User: What chemical problem does this site on the antirestriction protein pose for a 78-residue minibinder?

Target sequence: MRTTTTTPAVYVGTYHKYNCGSIFGKWFDLTEFDGREDFYEACQALHADEWDAEFMFQDQEGIPSQFVSESSIDWDFIAAYKRAEEEGREAAFIAWAEYTGECDYDAFDDAYRGEAESEEDYAREMAEDNGLLNEVPEPLRSYFDFEAWARDLFSSGYVFHDGHVFSN

Starting binder: SEEKEKLIKKLDRIIEEFEKRSKDNEDKKELVEALKKLKKLFEENPEYNPEKVDKKIKEIRKAFLKEEREEEEEEKKK

A model of the two together, with the target as the first chain:
């Protein structure tokens, strides 16, 4: 089963219409906009009947709750998400942003180590790829305690979250 | 009270809007029925906290918006 993400989106109404019981509004895909100003222009066009509209983001998808509220969107997050999407890393970026609360793409890129099925699977693959077991005689390699190695690794700065591995 | 009357008017409007949009969608119709039950309970129980009632309205509204989002996504895949 392949990991998928839902594109960041919000449902844009207004506080006035909400308080009057109107459900008029629209889902906007946030990645279609260059930034805050471009997005708010579209919101104002949608609610052209209100010259002084106070927009209310009444629901959201594909964006961690740290980066969106009823009245605000973190456009630094959206910009970083777009960079991740260009490289096919949006799922990993979302996972990293969820646990860190950060959205700096360079920090994500520096921290990202790859996909894994589990902490032990990553630790085993890392040991094999880096030749960690080269000094261990082949008959003894099956006795190597990968659970202990993984526990050490992931208690000393590595993080496994949603199928993705990061380092501090 | 004034708060109660405003919330009842709000519920009436939302129910009307939802009914217009729930044709041939049983999940949406269930949400309309939930709003109608909430309205009835609020009318019959003056001790109900208006803030908690409004919170429930928001929850049902969010569920309805999610259903509409899912319908839009299904239509695009056809």
């Amino acid at each position: 089963m392949r990991t998928t993400t839902t594109t960041p989106a919000v449902y844009v109404g207004t506080y006035h219409k909400y308080n009057c019981g109107s459900i008029f509004g629209k889902w906007f895909d946030l990645t279609e906009f260059d930034g805050r100003e471009d997005f708010y222009e579209a919101c104002q066009a949608l609610h052209a009947d209100e010259w002084d509209a106070e927009f209310m983001f009444q629901d959201q998808e594909g964006i961690p709750s740290q980066f969106v509220s009823e009245s605000s969107i973190d456009w630094d997050f959206i910009a970083a998400y777009k960079r991740a999407e260009e490289e096919g890393r949006e799922a990993a970026f979302i996972a990293w942003a969820e646990y860190t609360g950060e959205c700096d793409y360079d920090a994500f890129d520096d921290a990202y180590r790859g996909e894994a099925e589990s902490e032990e699977d990553y630790a085993r693959e890392m040991a094999e790829d880096n030749g960690l077991l080269n000094e261990v005689p082949e008959p003894l390699r099956s006795y190597f305690d990968f659970e202990a190695w993984a526990r050490d690794l992931f208690s000393s700065g590595y993080v496994f979250h949603d199928g993705h591995v990061f380092s501090n | 009270s004034e708060e109660k009357e405003k919330l009842i008017k709000k519920l009436d409007r939302i129910i009307e809007e939802f009914e217009k949009r729930s044709k041939d969608n049983e999940d949406k119709k269930e949400l309309v029925e939930a709003l109608k039950k909430l309205k009835k309970l609020f009318e019959e129980n003056p001790e109900y906290n208006p803030e908690k009632v409004d919170k429930k309205i928001k929850e049902i509204r969010k569920a309805f918006l999610k259903e509409e989002r899912e319908e839009e996504e299904e239509e695009k895949k056809k």

Reply: The site mixes aromatic and aliphatic side chains (Y11, Y18, I23, W27) with acidic ones (D29, D59, E61, E70). The binder, which presents its first and third helices, must cover greasy surface while accommodating charges that prefer water. All structures and binding changes here come from computation, not measurement.

User: Is the binder's D54Q variant predicted to be better than the start?

Reply: No, it is predicted to be worse. D54, in helix 3, hydrogen-bonds to target Y18. Glutamine is longer and neutral, and may suit that bond less, but this candidate cannot be placed reliably enough to tell.

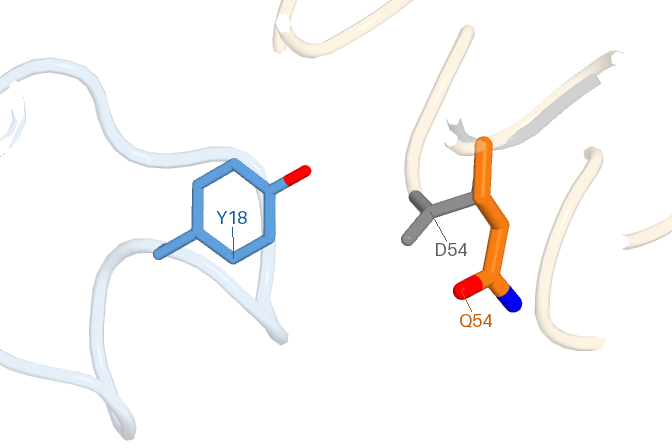
D54Q laid onto the earlier design's pose, with the old side chain gray, the new one orange and target Y18 blue. Here and below, any dashes link polar atoms that lie close in one sampled model; only those that persist from model to model count as bonds in the text.

User: Can K66Y out-bind the incumbent, our best design so far?

Reply: No, it is predicted to fall short. K66, in helix 3, forms a salt bridge with target D59 and a hydrogen bond to the backbone of target Q60. Losing the positive charge plausibly hurts, though the tyrosine's placement is uncertain.

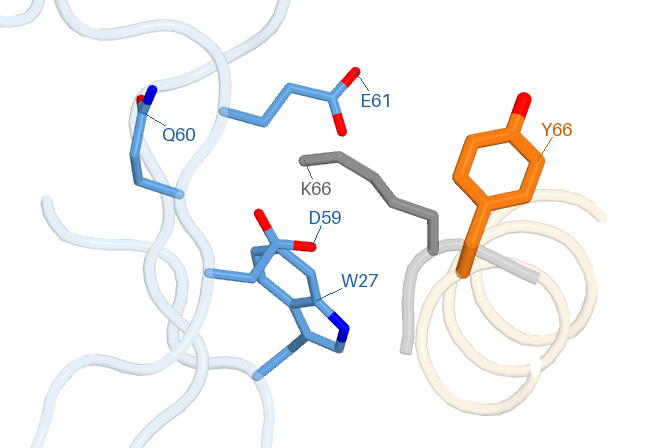
K66Y with target W27, D59, Q60 and E61.

User: K58E: keep or toss, binding-wise?

Reply: Toss; predicted binding worsens. K58, also in helix 3, lies against target Y18 and pairs with target E70. No dependable pose emerges for the candidate, but an acid facing another acid would probably be repelled.

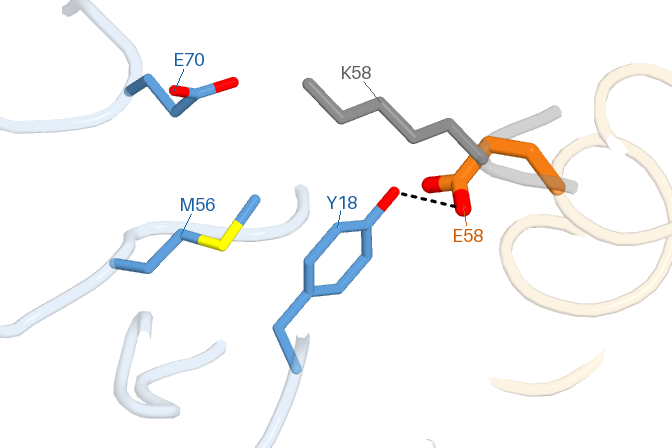
K58E with target Y18, M56 and E70.

User: Does V53A bind the target more tightly than the incumbent?

Reply: Yes, it is predicted to bind more tightly, and becomes the incumbent. Neither valine nor alanine at this helix 3 position touches the target consistently. Elsewhere, binder R21 gains a hydrogen bond to the backbone of target I23, while binder K10 and D54 lose contacts with target Y18. These shifts do not clearly explain the gain.

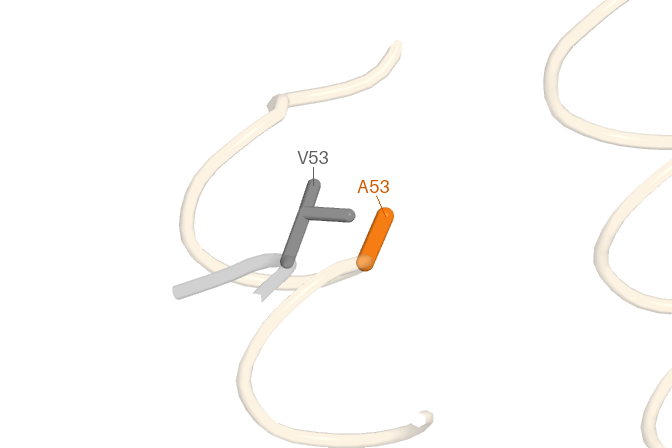
V53A, with no target residue near enough to draw.

User: Is E73L predicted to be the better binder?

Reply: Yes, predicted far better, so the swap is carried forward. E73, late in helix 3, has no lasting target contact, and leucine only grazes target E61. Binder E17 gains contacts with target S22 and I23, while binder R21 loses its new bond. So large a gain may owe more to removing negative charge near an acidic surface than to leucine's packing.

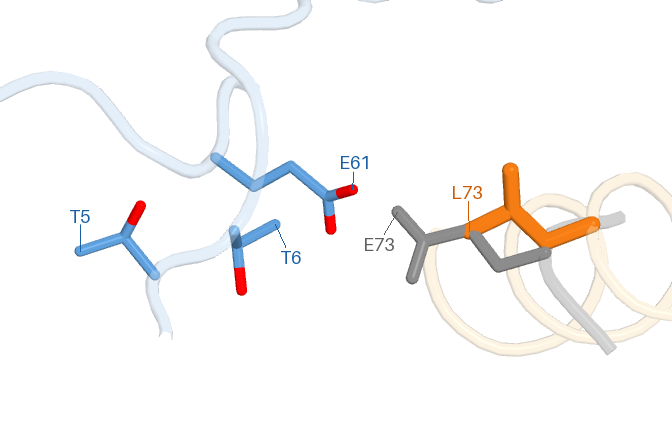
E73L with target T5, T6 and E61.

User: Can L65K out-bind the incumbent?

Reply: No, it falls far short in the prediction. L65, in helix 3, rests against target Y11 and W27. Lysine keeps the Y11 contact and the backbone hydrogen bond to W27, but leans on target D59 instead of W27, and binder K66 loses its salt bridge to D59. A charged group probably fits poorly beside these rings.

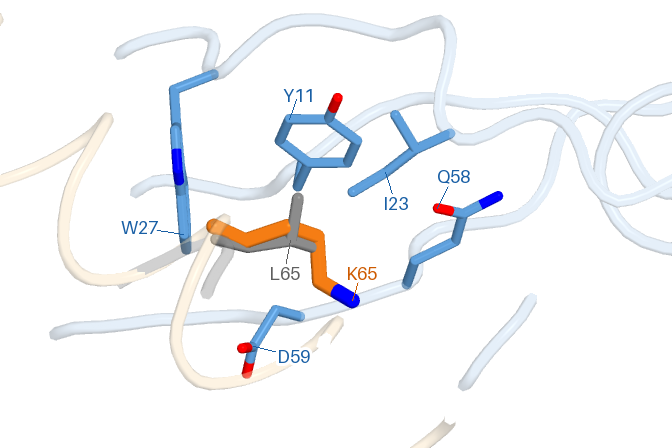
L65K with target Y11, I23, W27, Q58 and D59.

User: R61V: keep or toss?

Reply: Keep; computed binding improves, making this the incumbent. R61, in helix 3, touches target Y18 and I23 and hydrogen-bonds to target Q58 and the S22 backbone. Valine retains only the I23 contact, while binder R21 and D54 gain hydrogen bonds to target Y11 and Y18, respectively. Perhaps arginine's bonds do not repay the cost of taking its charge out of water, and a compact nonpolar group lets its neighbors settle.

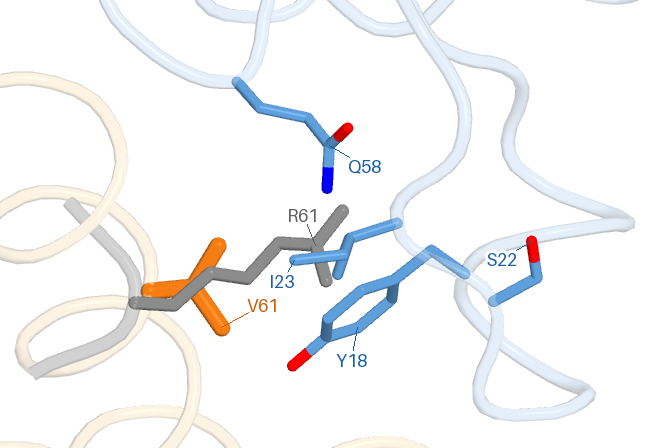
R61V with target Y18, S22, I23 and Q58.

User: Does L65Y bind more tightly than the incumbent?

Reply: No; modelled binding is far weaker. In this incumbent, L65 sits against target Y11, Q58 and D59. Tyrosine also reaches target I23 and W27 and hydrogen-bonds to Q58, but binder D54 and I57 lose their hold on target Y18. The larger ring may disturb the fit further along the helix.

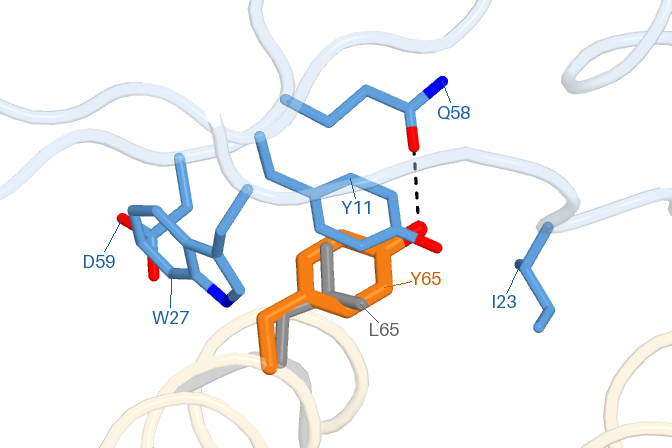
L65Y with target Y11, I23, W27, Q58 and D59.

User: Is D54E predicted to be the better binder?

Reply: No, predicted comparable, so D54 stays. Both acids touch and hydrogen-bond to target Y18, suggesting that extra length is tolerated when the carboxylate remains. Binder I57 and K58 lose contact with target Y18 and M56, respectively, at no evident cost.

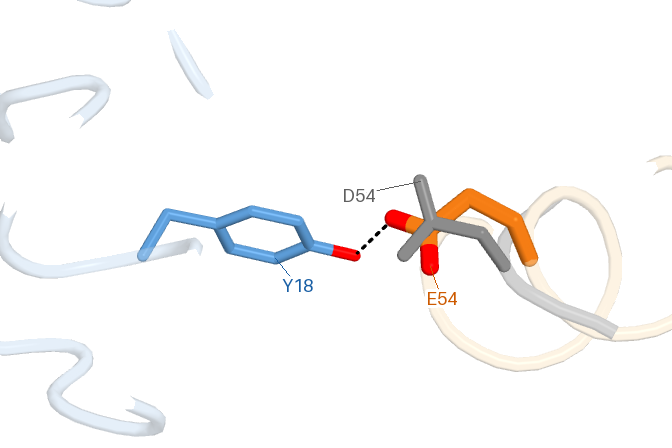
D54E with target Y18.

User: Can K62A out-bind the incumbent?

Reply: No, the prediction is a tie, and K62 stays. This helix 3 lysine lies along target Q58 and D59, whereas alanine touches only D59. The lysine forms no salt bridge, which may be why its charge is dispensable.

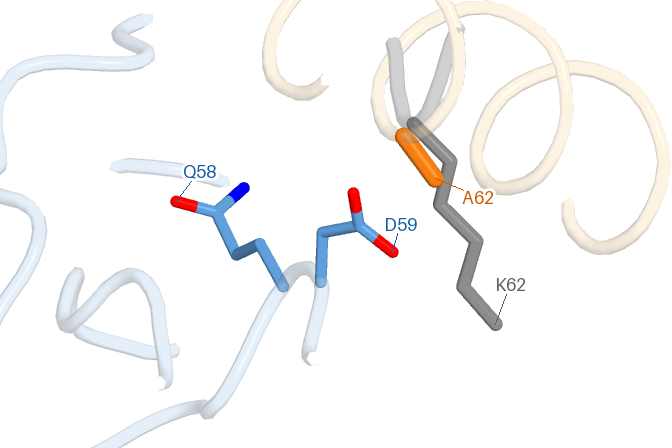
K62A with target Q58 and D59.

User: K66Y, now on the current incumbent: keep or toss?

Reply: Either. Predicted binding is about the same, so K66 remains. Tyrosine gives up the bonds to target D59 and Q60 and merely brushes target W27, D59 and E61, while the binder's own E70 comes near the like-charged target E61. The contacts do not explain why this is tolerated. Since the same swap sets back the starting design, its effect appears to depend on the surrounding sequence.

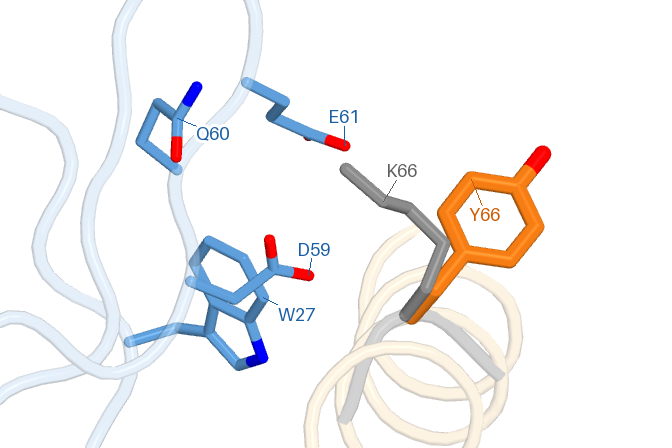
K66Y with target W27, D59, Q60 and E61.

User: Does L65Q hold the target more tightly than the incumbent?

Reply: No; binding is expected to be much weaker. Glutamine still touches target Y11, but exchanges leucine's packing against target Q58 and D59 for a hydrogen bond to Q58. Binder R21 loses its bond to Y11, and packing around target Y18 thins. A polar amide seems a poor substitute for hydrocarbon here, even at similar size.

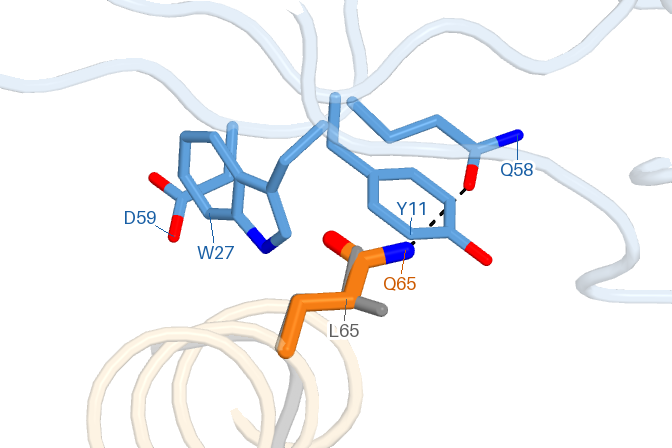
L65Q with target Y11, W27, Q58 and D59.

User: Is the E72I candidate predicted to bind better?

Reply: No, predicted comparable, and it is not adopted. E72, late in helix 3, skims target W27, and isoleucine makes fuller contact with that ring. The added packing may be too peripheral to matter.

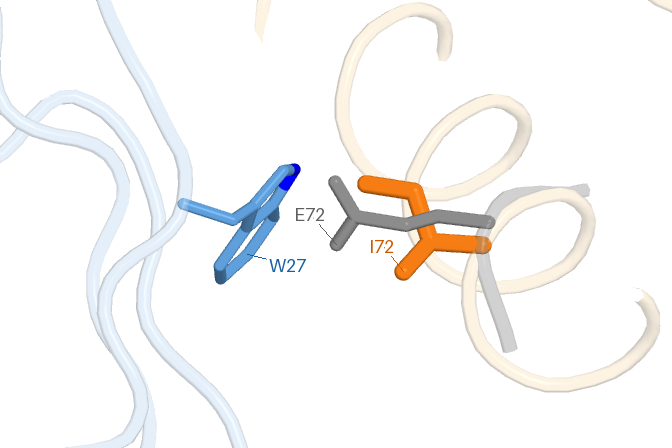
E72I with target W27.

User: Can L65F out-bind the incumbent?

Reply: No, it is computed to fall short. Phenylalanine keeps leucine's contacts and adds target I23 and W27, but binder V61 comes away from I23, and binder I57 from target Y18. Being nonpolar is apparently not enough, as the ring may crowd out its neighbors.

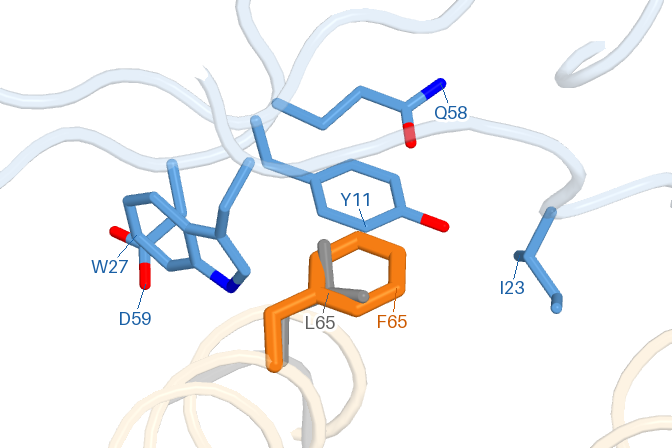
L65F with target Y11, I23, W27, Q58 and D59.

User: L65R: keep or toss, binding-wise?

Reply: Toss; predicted binding worsens sharply. Arginine preserves leucine's contacts, adding a salt bridge to target D59 and a hydrogen bond to the backbone of target Q58. Helix 1, however, trades contacts, gaining some at target S22 and I23 and losing others at target Y18, N19 and G21. The new bonds probably cannot offset the cost of enclosing a long, charged side chain.

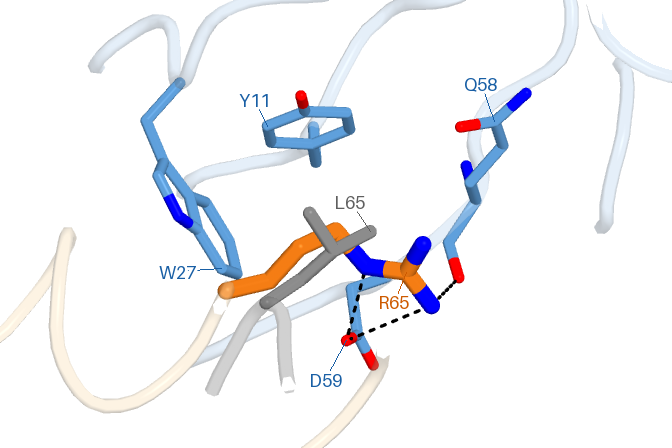
L65R with target Y11, W27, Q58 and D59.

User: Does R13M bind more tightly than the incumbent?

Reply: No, modelled binding is essentially unchanged, and R13 stays. This helix 1 arginine rests on target G21 and hydrogen-bonds to the backbone of target C20. Methionine keeps only the G21 contact, while binder E72 settles against target W27. The lost bond seems to contribute little.

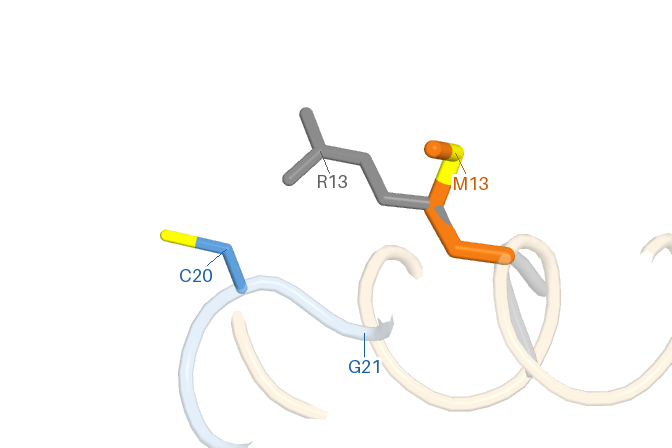
R13M with target C20 and G21.

User: Which design comes out best overall?

Reply: The one carrying V53A, R61V and E73L. It is predicted to bind far better than the start, with a confidently modelled interface.

Final binder: SEEKEKLIKKLDRIIEEFEKRSKDNEDKKELVEALKKLKKLFEENPEYNPEKADKKIKEIVKAFLKEEREEELEEKKK

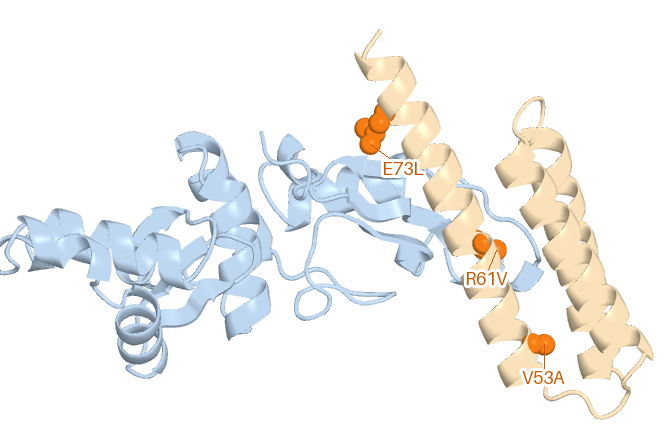
The whole final complex, with the target pale blue, the binder pale orange and the side chains changed by V53A, R61V and E73L as orange spheres.

User: What does this target want from a binder?

Reply: The predictions favor compact nonpolar side chains at the center of the binder's face: leucine at 65 against target Y11, and valine at 61 against target I23, which helix 1 also covers. Every replacement tried at 65, whether charged, polar or aromatic, does worse, even when it adds contacts.

Around that center, they favor an acid at binder 54 for target Y18 and lysine at binder 58 for target E70. Binder K66, R69 and K76 pair with the target's acidic D59, E61 and D29, although K66 is replaceable in the improved design and the other two are untested. Alanine at binder 53 and leucine at 73 are preferred despite little or no direct contact, while 13, 62 and 72 tolerate the swaps tried. The choices to avoid, by these predictions, are glutamate at binder 58 or 73, arginine at 61, and extra bulk or polarity at 65.